Designing an antibody Fv against an inhibitor I9 domain

How can an antibody grip a surface where acidic side chains lie among hydrophobic ones and stretches of exposed backbone? Each calls for different chemistry, and burying a charge without a partner is costly. The target posing this problem is an inhibitor I9 domain-containing protein from Caulochytrium protostelioides. All structures and outcomes here are computed rather than measured, with each substitution's effect inferred from a model's assessment of the interface.

Target sequence: MSGKYIITLKDSVTDAQIEAAAKQITEQGGTITERYTSALKGFAVEMPDNGLHSLQAHEHVEDIEPEGEVSAFAKSALNK

Starting Fv: VH: EVQLVESGGGLVQPGGSLRLSCAASGFTVSKRGIHWVRQAPGKGLEWVASIFKKLGKIYYADSVKGRFTISADTSKNTAYLQMNSLRAEDTAVYYCARISLSYRGHYWGQGTLVTVSS VL: DIQMTQSPSSLSASVGDRVTITCRASQSIESNLAWYQQKPGKAPKLLIYSASSLQSGVPSRFSGSRSGTDFTLTISSLQPEDFATYYCQQLFNLPLTFGQGTKVEIK

The predicted pose of the binder on its target:
């Protein structure tokens, strides 16, 4: 079973580096459920642990944090 | 240096309200998950709520849904926990924390005590 | 939700003893487990992340291990400053859940 995580990339990454990170996530068995490409750069993912370990040391990854399910109501309330 | 400082705890009657603050320094609060974790006197740690402000994600423990609201103000670099309809079982020290799976570590504030009593 | 079952709830040991504390997860969490030390009146302090990785500044007498859904914190030679309560925490999914805690008392 895959865990759910928020992967935050460094603010300095380019679009090409964002795409390269996305490819690495999927190559390691992850599923990208959301992309963030503007104020914050990163991904929401479902990811097996073995892929997660390599991402923890990745030069463009700033942080990895645990996540859960977000309801449609909660997303609407956060628009501010 | 990363710091989290809680404030706003105090004594309140059942049914009352209180707003806790978590002032952050050394990082941008809106770009990280900020978590509230509480500890009743003599008891263990219980997760309460989380906010990932820039990602538009908020999560609550079932025990506080509908009564507590977590928020963040980017301009003040501060997260908040608005606690309404307080009950005796909400009595606890409330910590705010930044929690990570990476080797960069965890950061916890010092805690702020909330006492709900007649 | 993922339940973390921690044991024992308390123990007494002498300085120099080997101490073992366990947590069991109600489902697979892979290696997404942290161990904390908490002293009275203080916030929890991270000891171990990723089940077995020692946090910077933590003495090498602390170690963590995983066997399936069973996780162990070991203090190889208990010191007077290790008197505290210890918690495990799963970091696999929200809601983040903690073990019930283990109070370690020095004889």
């Amino acid at each position: 079973m895959s865990g759910k995580y928020i992967i935050t990339l460094k603010d300095s990454v380019t679009d090409a580096q964002i795409e390269a990170a996305a490819k690495q996530i999927t190559e390691q068995g992850g599923t990208i459920t959301e992309r963030y490409t503007s104020a914050l750069k990163g991904f929401a993912v479902e990811m097996p642990d073995n892929g997660l370990h390599s991402l923890q040391a990745h030069e463009h990854v700033e942080d990895i944090e645990p996540e859960g399910e977000v309801s449609a109501f909660a997303k609407s309330a956060l628009n501010k | 240096e990363v710091q989290l400082v809680e404030s706003g705890g105090g004594l309140v009657q059942p049914g009352g309200s209180l707003r806790l603050s978590c002032a952050a320094s050394g990082f941008t609060v809106s770009k990280r998950g900020i978590h509230w974790v509480r500890q009743a006197p003599g008891k263990g740690l219980e997760w309460v709520a989380s906010i990932f402000k820039k990602l538009g994600k908020i999560y609550y423990a079932d025990s506080v849904k509908g009564r507590f609201t977590i928020s963040a103000d980017t301009s003040k670099n501060t997260a908040y926990l608005q606690m309404n309809s307080l009950r005796a079982e909400d009595t606890a020290v409330y910590y705010c924390a930044r929690i990570s799976l990476s080797y960069r570590g965890h950061y916890w504030g010092q805690g702020t005590l909330v006492t709900v009593s007649s | 939700d993922i339940q973390m079952t921690q044991s024992p709830s308390s123990l007494s040991a002498s300085v120099g003893d080997r101490v073992t504390i366990t947590c069991r997860a109600s489902q697979s969490i892979e290696s997404n487990l942290a161990w904390y030390q908490q002293k009275p009146g203080k916030a929890p302090k991270l000891l171990i992340y990723s089940a077995s990785s020692l946090q910077s500044g933590v003495p090498s007498r602390f170690s963590g291990s995983r066997s399936g859904t069973d996780f162990t914190l070991t203090i190889s030679s208990l010191q007077p400053e290790d008197f505290a309560t210890y918690y495990c925490q799963q970091l696999f999914n929200l809601p983040l859940t903690f073990g019930q805690g283990t109070k370690v008392e020095i004889k």

Numbering is sequential along each chain. Binder residues are marked heavy or light, and unmarked residues belong to the target. Each candidate is compared with the parent, the best design up to that point.

Heavy L101, in CDR-H3, packs against Y5, L52, I64, E65 and P66, and its backbone hydrogen-bonds to Q56 and I64. What does heavy L101F do?

Prediction: The candidate comes out behind. Phenylalanine keeps the I64 backbone bond and rests on L52, Q56 and I64, but leaves Y5, E65 and P66. The rigid ring probably fits this patch less well and adds no polar contact in return.

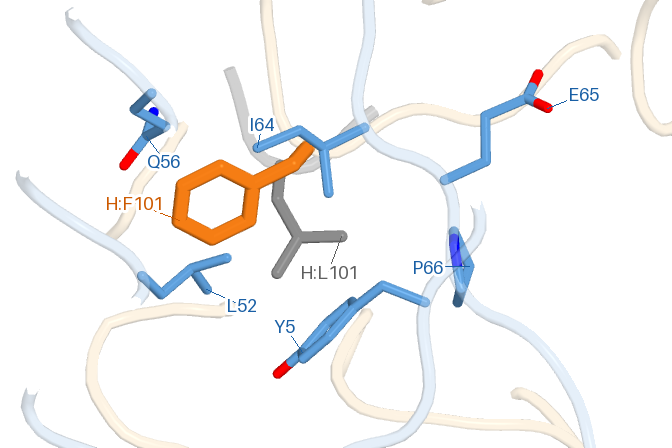
Heavy L101F among target Y5, L52, Q56 and I64, with the old side chain gray, the new one orange and target residues blue. These views use one predicted model apiece and draw its polar contacts as dashes; a bond that most other predictions lack is treated as absent in the text.

In the same loop, heavy I99 grazes E65 and P66, and heavy R104 grazes E62. What follows from heavy I99L together with heavy R104P?

Prediction: The pair is computed to be unfavorable. Leucine remains peripheral, proline has no lasting contact, and heavy L101 slips off E65 and P66. Proline may distort the loop, but this candidate cannot separate the substitutions.

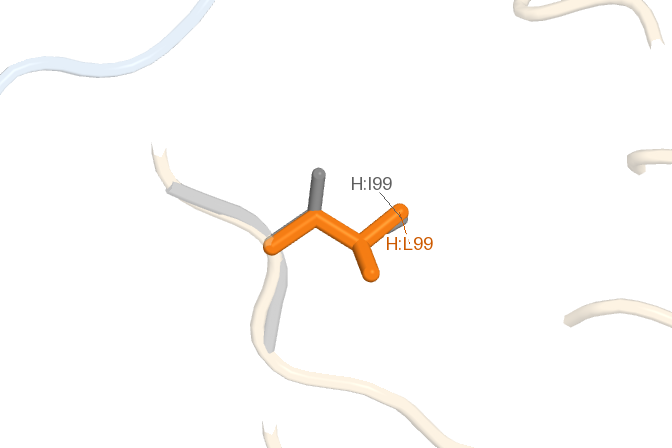
Heavy I99L, with no target residue near enough to draw.

Can heavy L101R stand in for the leucine that lies against Y5, L52 and I64?

Prediction: The candidate is about level with the parent, which stays. Arginine keeps the I64 backbone bond, packs on L52 and Q56, hydrogen-bonds to Q56 and forms a salt bridge with D49. These polar contacts plausibly repay the lost packing, as phenylalanine could not.

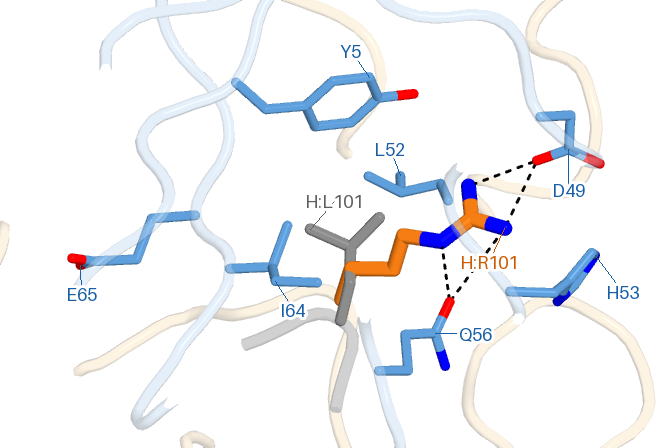
Heavy L101R with target Y5, D49, L52, Q56 and I64.

Heavy I58, in CDR-H2, only brushes A74 near the target's C-terminus. How does heavy I58L fare?

Prediction: Computed binding is essentially unchanged, and isoleucine stays. Leucine packs on A74, A77 and L78, so added contact with this tail seems to be worth little.

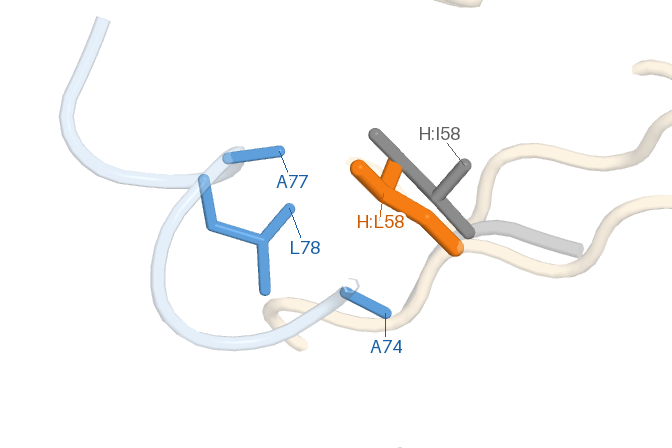
Heavy I58L beside target A74, A77 and L78.

Heavy R98, at the base of CDR-H3, forms a salt bridge with D63. What is the effect of heavy R98N?

Prediction: The substitution is predicted to weaken binding. Asparagine hydrogen-bonds to D63 and E65, while light L94 loses its backbone bond to E67. A neutral amide is probably a poor replacement for a positive charge among these carboxylates.

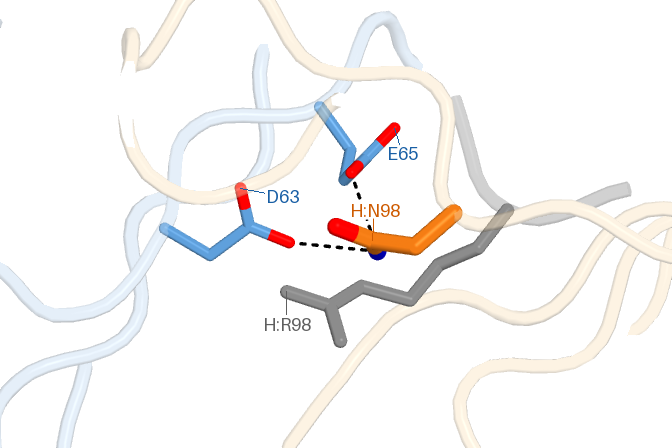
Heavy R98N with target D63 and E65.

Light L91, in CDR-L3, makes only glancing contact with Y5 and P66. What happens with light L91F?

Prediction: The candidate falls far behind, and the model cannot place it reliably on the target. Such slight contacts do not explain the loss, though the ring may crowd neighboring loops.

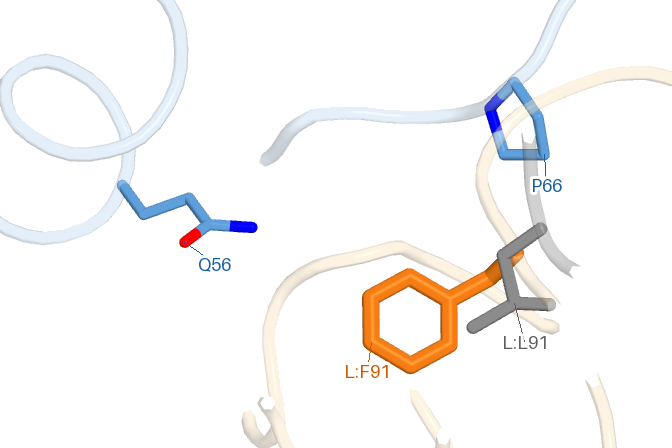
Light L91F near target Q56 and P66.

Light N32, in CDR-L1, hydrogen-bonds to Y5. Light L94, in CDR-L3, packs on E67 and G68 and shares a backbone bond with E67. How do light N32D and light L94I fare together?

Prediction: The candidate is predicted to bind more tightly and becomes the parent. Aspartate keeps the Y5 bond and adds packing there, despite the nearby charge of D49, while isoleucine preserves leucine's contacts. Light S50 gains a bond to Q56, although heavy L101 leaves E65 and P66. A carboxylate may accept the tyrosine's hydrogen bond better, but neither substitution can be credited alone.

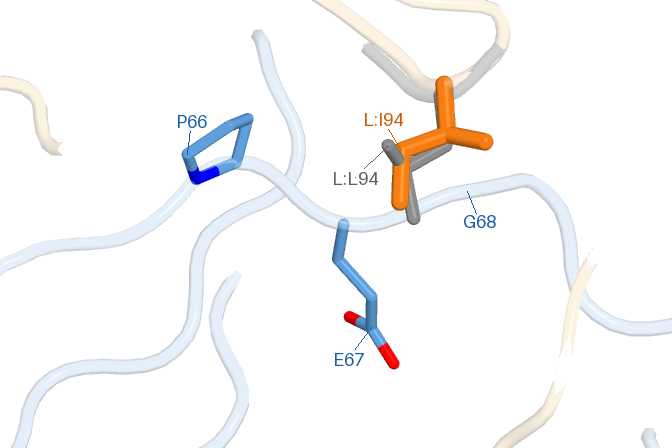
Light L94I with target P66, E67 and G68.

Heavy S102, in CDR-H3, sits at the edge of contact with D63 and I64. What does heavy S102R do?

Prediction: It is computed to be strongly unfavorable, leaving no trustworthy binding pose. Despite the acid nearby, arginine may be too large for a loop lying so close to the target's strand.

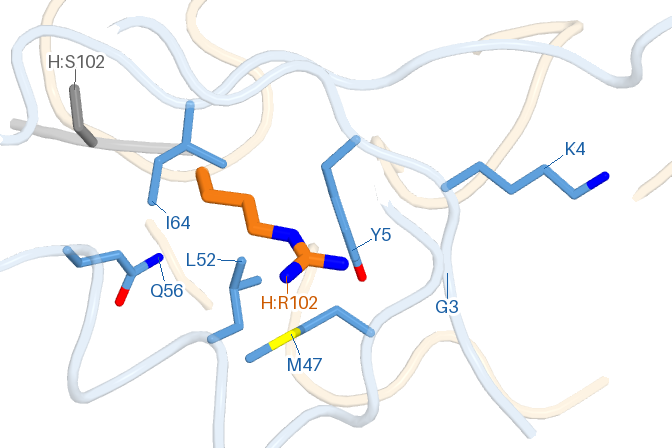
Heavy S102R laid onto the parent's pose, with target Y5, M47, L52, Q56 and I64.

Light E30, in CDR-L1, rests against D49, which is also negatively charged. What follows from light E30L?

Prediction: The substitution is predicted to strengthen binding and is carried forward. Leucine packs on M1, S2 and D49. Removing the repulsion while covering the target's N-terminus probably outweighs the loss of a salt bridge between heavy K57 and E34.

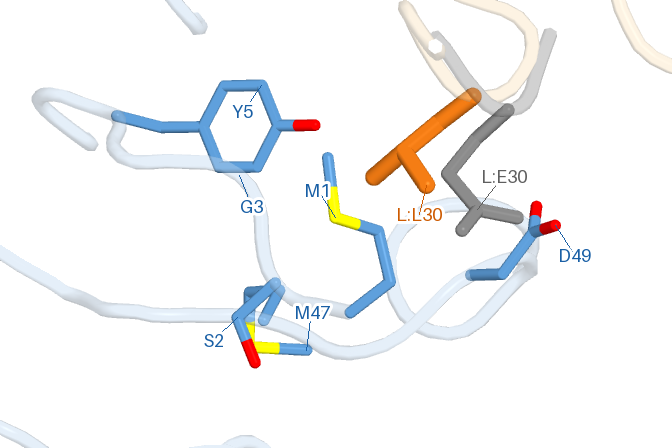
Light E30L with target M1, S2 and D49.

Light L30 now lies on M1, S2 and D49, and light L91 just reaches P66. What about light L30V combined with light L91F?

Prediction: Much weaker binding is predicted, with no dependable pose. Light L91F had this effect alone, so it is the likely cause and valine remains unjudged.

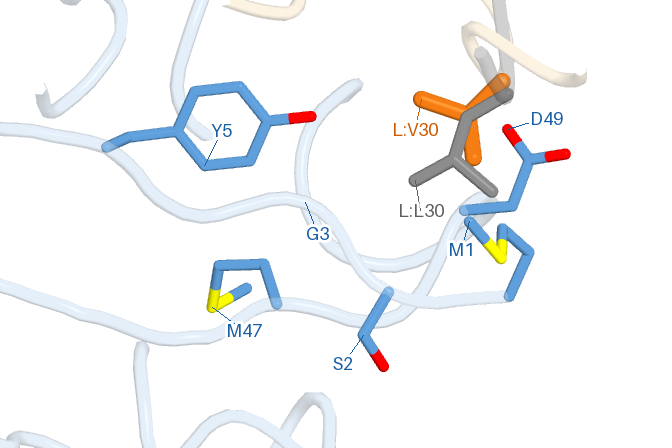
Light L30V with target M1, S2, Y5 and D49.

Heavy R104 now has hydrogen bonds to the backbone around H58, V61 and E62. How does heavy R104K compare?

Prediction: Lysine comes out ahead and joins the parent. It bonds to the V61 backbone and packs on E62, although it approaches the like charge of K10. Its smaller charged tip may fit better here, but the contacts give no clear reason for the gain.

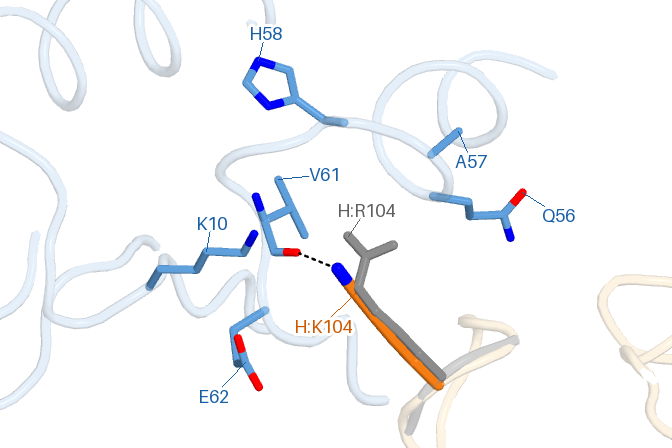
Heavy R104K with target K10, H58, V61 and E62.

Heavy Y59, in CDR-H2, packs on G68 and E69 and bonds to the G68 backbone. Light D32 packs on and bonds to Y5. What do heavy Y59T and light D32E do together?

Prediction: The candidate ends up far behind. Glutamate retains the Y5 contacts, but threonine has no stable hold on the target, and light I94 loses E67. The missing tyrosine ring is the likelier cause, although the longer acid could contribute.

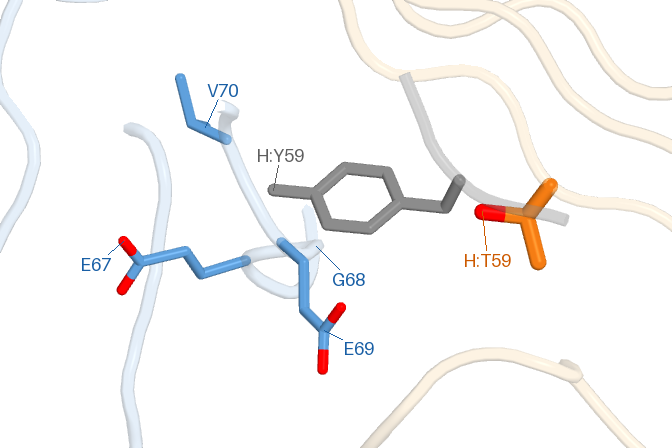
Heavy Y59T beside target E67, G68, E69 and V70.

Light L96, in CDR-L3, packs on P66. What is the effect of light L96I?

Prediction: The candidate is predicted to bind more weakly. Isoleucine loses regular contact with the target, and light I94 gives up its packing and backbone bond with E67. Branching closer to the backbone probably puts the hydrophobic bulk in the wrong place for the proline.

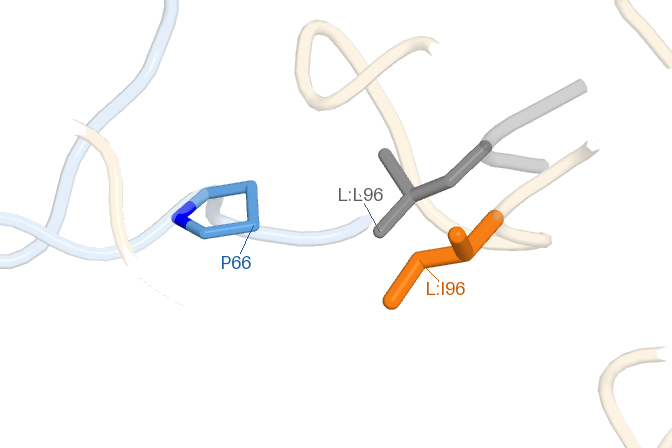
Light L96I next to target P66.

Heavy G33, in CDR-H1, hydrogen-bonds to E65 through its backbone. What happens with heavy G33F?

Prediction: The substitution is computed to be favorable and is kept. Phenylalanine preserves the backbone bond and packs on E65. Heavy F52 shifts from E65 to L40, and heavy K57 trades its E67 salt bridge for a bond to that residue's backbone and packing on I6. The ring appears to fill space that glycine left empty.

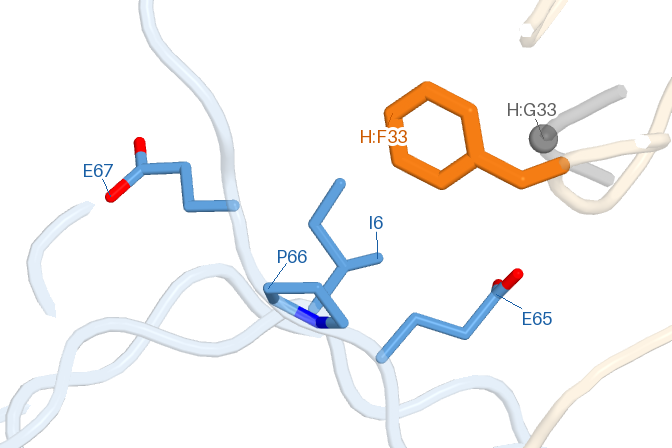
Heavy G33F with target I6, E65, P66 and E67.

Light D32 still packs against Y5 and hydrogen-bonds to it. How does light D32Y fare?

Prediction: Weaker binding is predicted. Tyrosine packs on Y5 and L52 and bonds to the D49 backbone, but loses the Y5 hydrogen bond that asparagine, aspartate and glutamate all make. That bond seems to matter more than the extra packing.

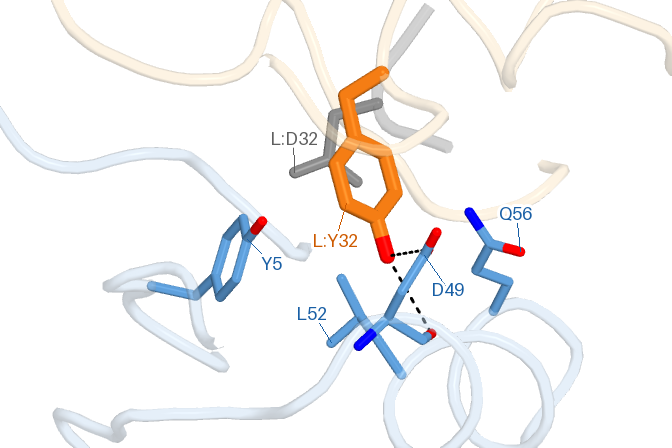
Light D32Y with target Y5, D49, L52 and Q56.

Heavy R98 now forms salt bridges with both E62 and D63. What follows from heavy R98S?

Prediction: The candidate comes out far behind. Serine makes no persistent contact, and new salt bridges from heavy R32 to E65 and heavy K57 to E67 do not make up for it. As with asparagine, the missing charge is the likely cost, here compounded by shorter reach.

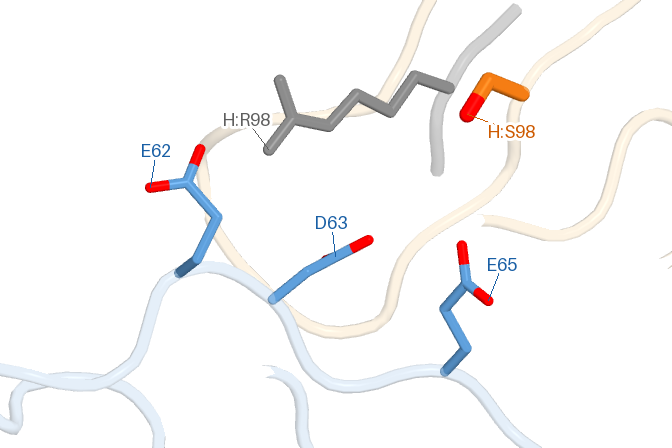
Heavy R98S with target E62, D63 and E65.

Heavy I99 only skims E65 in this parent. What does heavy I99L do by itself?

Prediction: There is no appreciable computed change, so the parent stays. Leucine also skims E65, and light L91 gains packing on P66. This points to heavy R104P as the cause of the earlier paired loss, though the parent was different then.

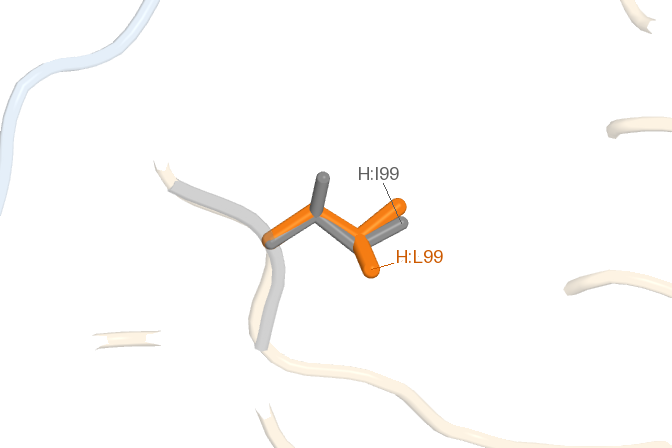
Heavy I99L, with no target residue within drawing range.

The best design carries heavy G33F and R104K with light E30L, N32D and L94I. It comes out far ahead of the start in the prediction, and its modelled interface is confident.

Final Fv: VH: EVQLVESGGGLVQPGGSLRLSCAASGFTVSKRFIHWVRQAPGKGLEWVASIFKKLGKIYYADSVKGRFTISADTSKNTAYLQMNSLRAEDTAVYYCARISLSYKGHYWGQGTLVTVSS VL: DIQMTQSPSSLSASVGDRVTITCRASQSILSDLAWYQQKPGKAPKLLIYSASSLQSGVPSRFSGSRSGTDFTLTISSLQPEDFATYYCQQLFNIPLTFGQGTKVEIK

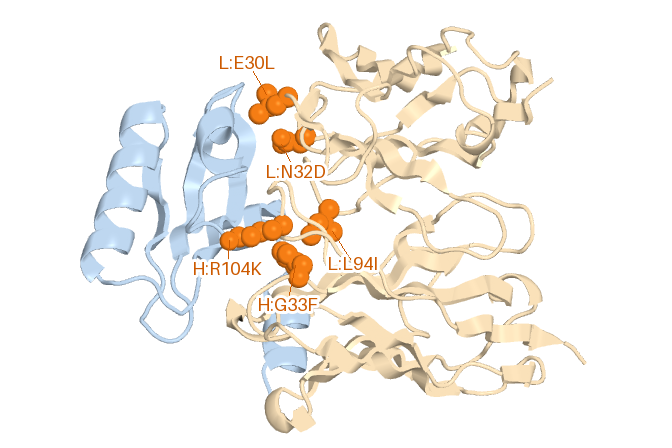
The final complex, with the target pale blue, the binder pale orange and side chains that differ from the start as orange spheres.

The predictions favor a binder that meets E62 and D63 with positive charge, most clearly arginine at heavy 98, joined by heavy R32 and lysine at heavy 104. Along the adjoining strand, they favor a backbone bond to I64 from heavy 101, where leucine or arginine serves, a phenylalanine over E65 at heavy 33, and leucine at light 96, which packs on P66 in earlier parents. Heavy F52 and L55 cover I6 and L40, and heavy Y59 against G68 is probably worth keeping. On the light side, the preferred choices are leucine at light 30, beside M1 and D49, and a small hydrogen-bonding partner for Y5 at light 32.

The predictions argue against a neutral residue at heavy 98, an acid at light 30, isoleucine at light 96 and probably proline at heavy 104. They also disfavor phenylalanine at light 91 or heavy 101, tyrosine at light 32 and arginine at heavy 102. Added bulk appears to help only where there is room for it and the existing hydrogen bonds survive.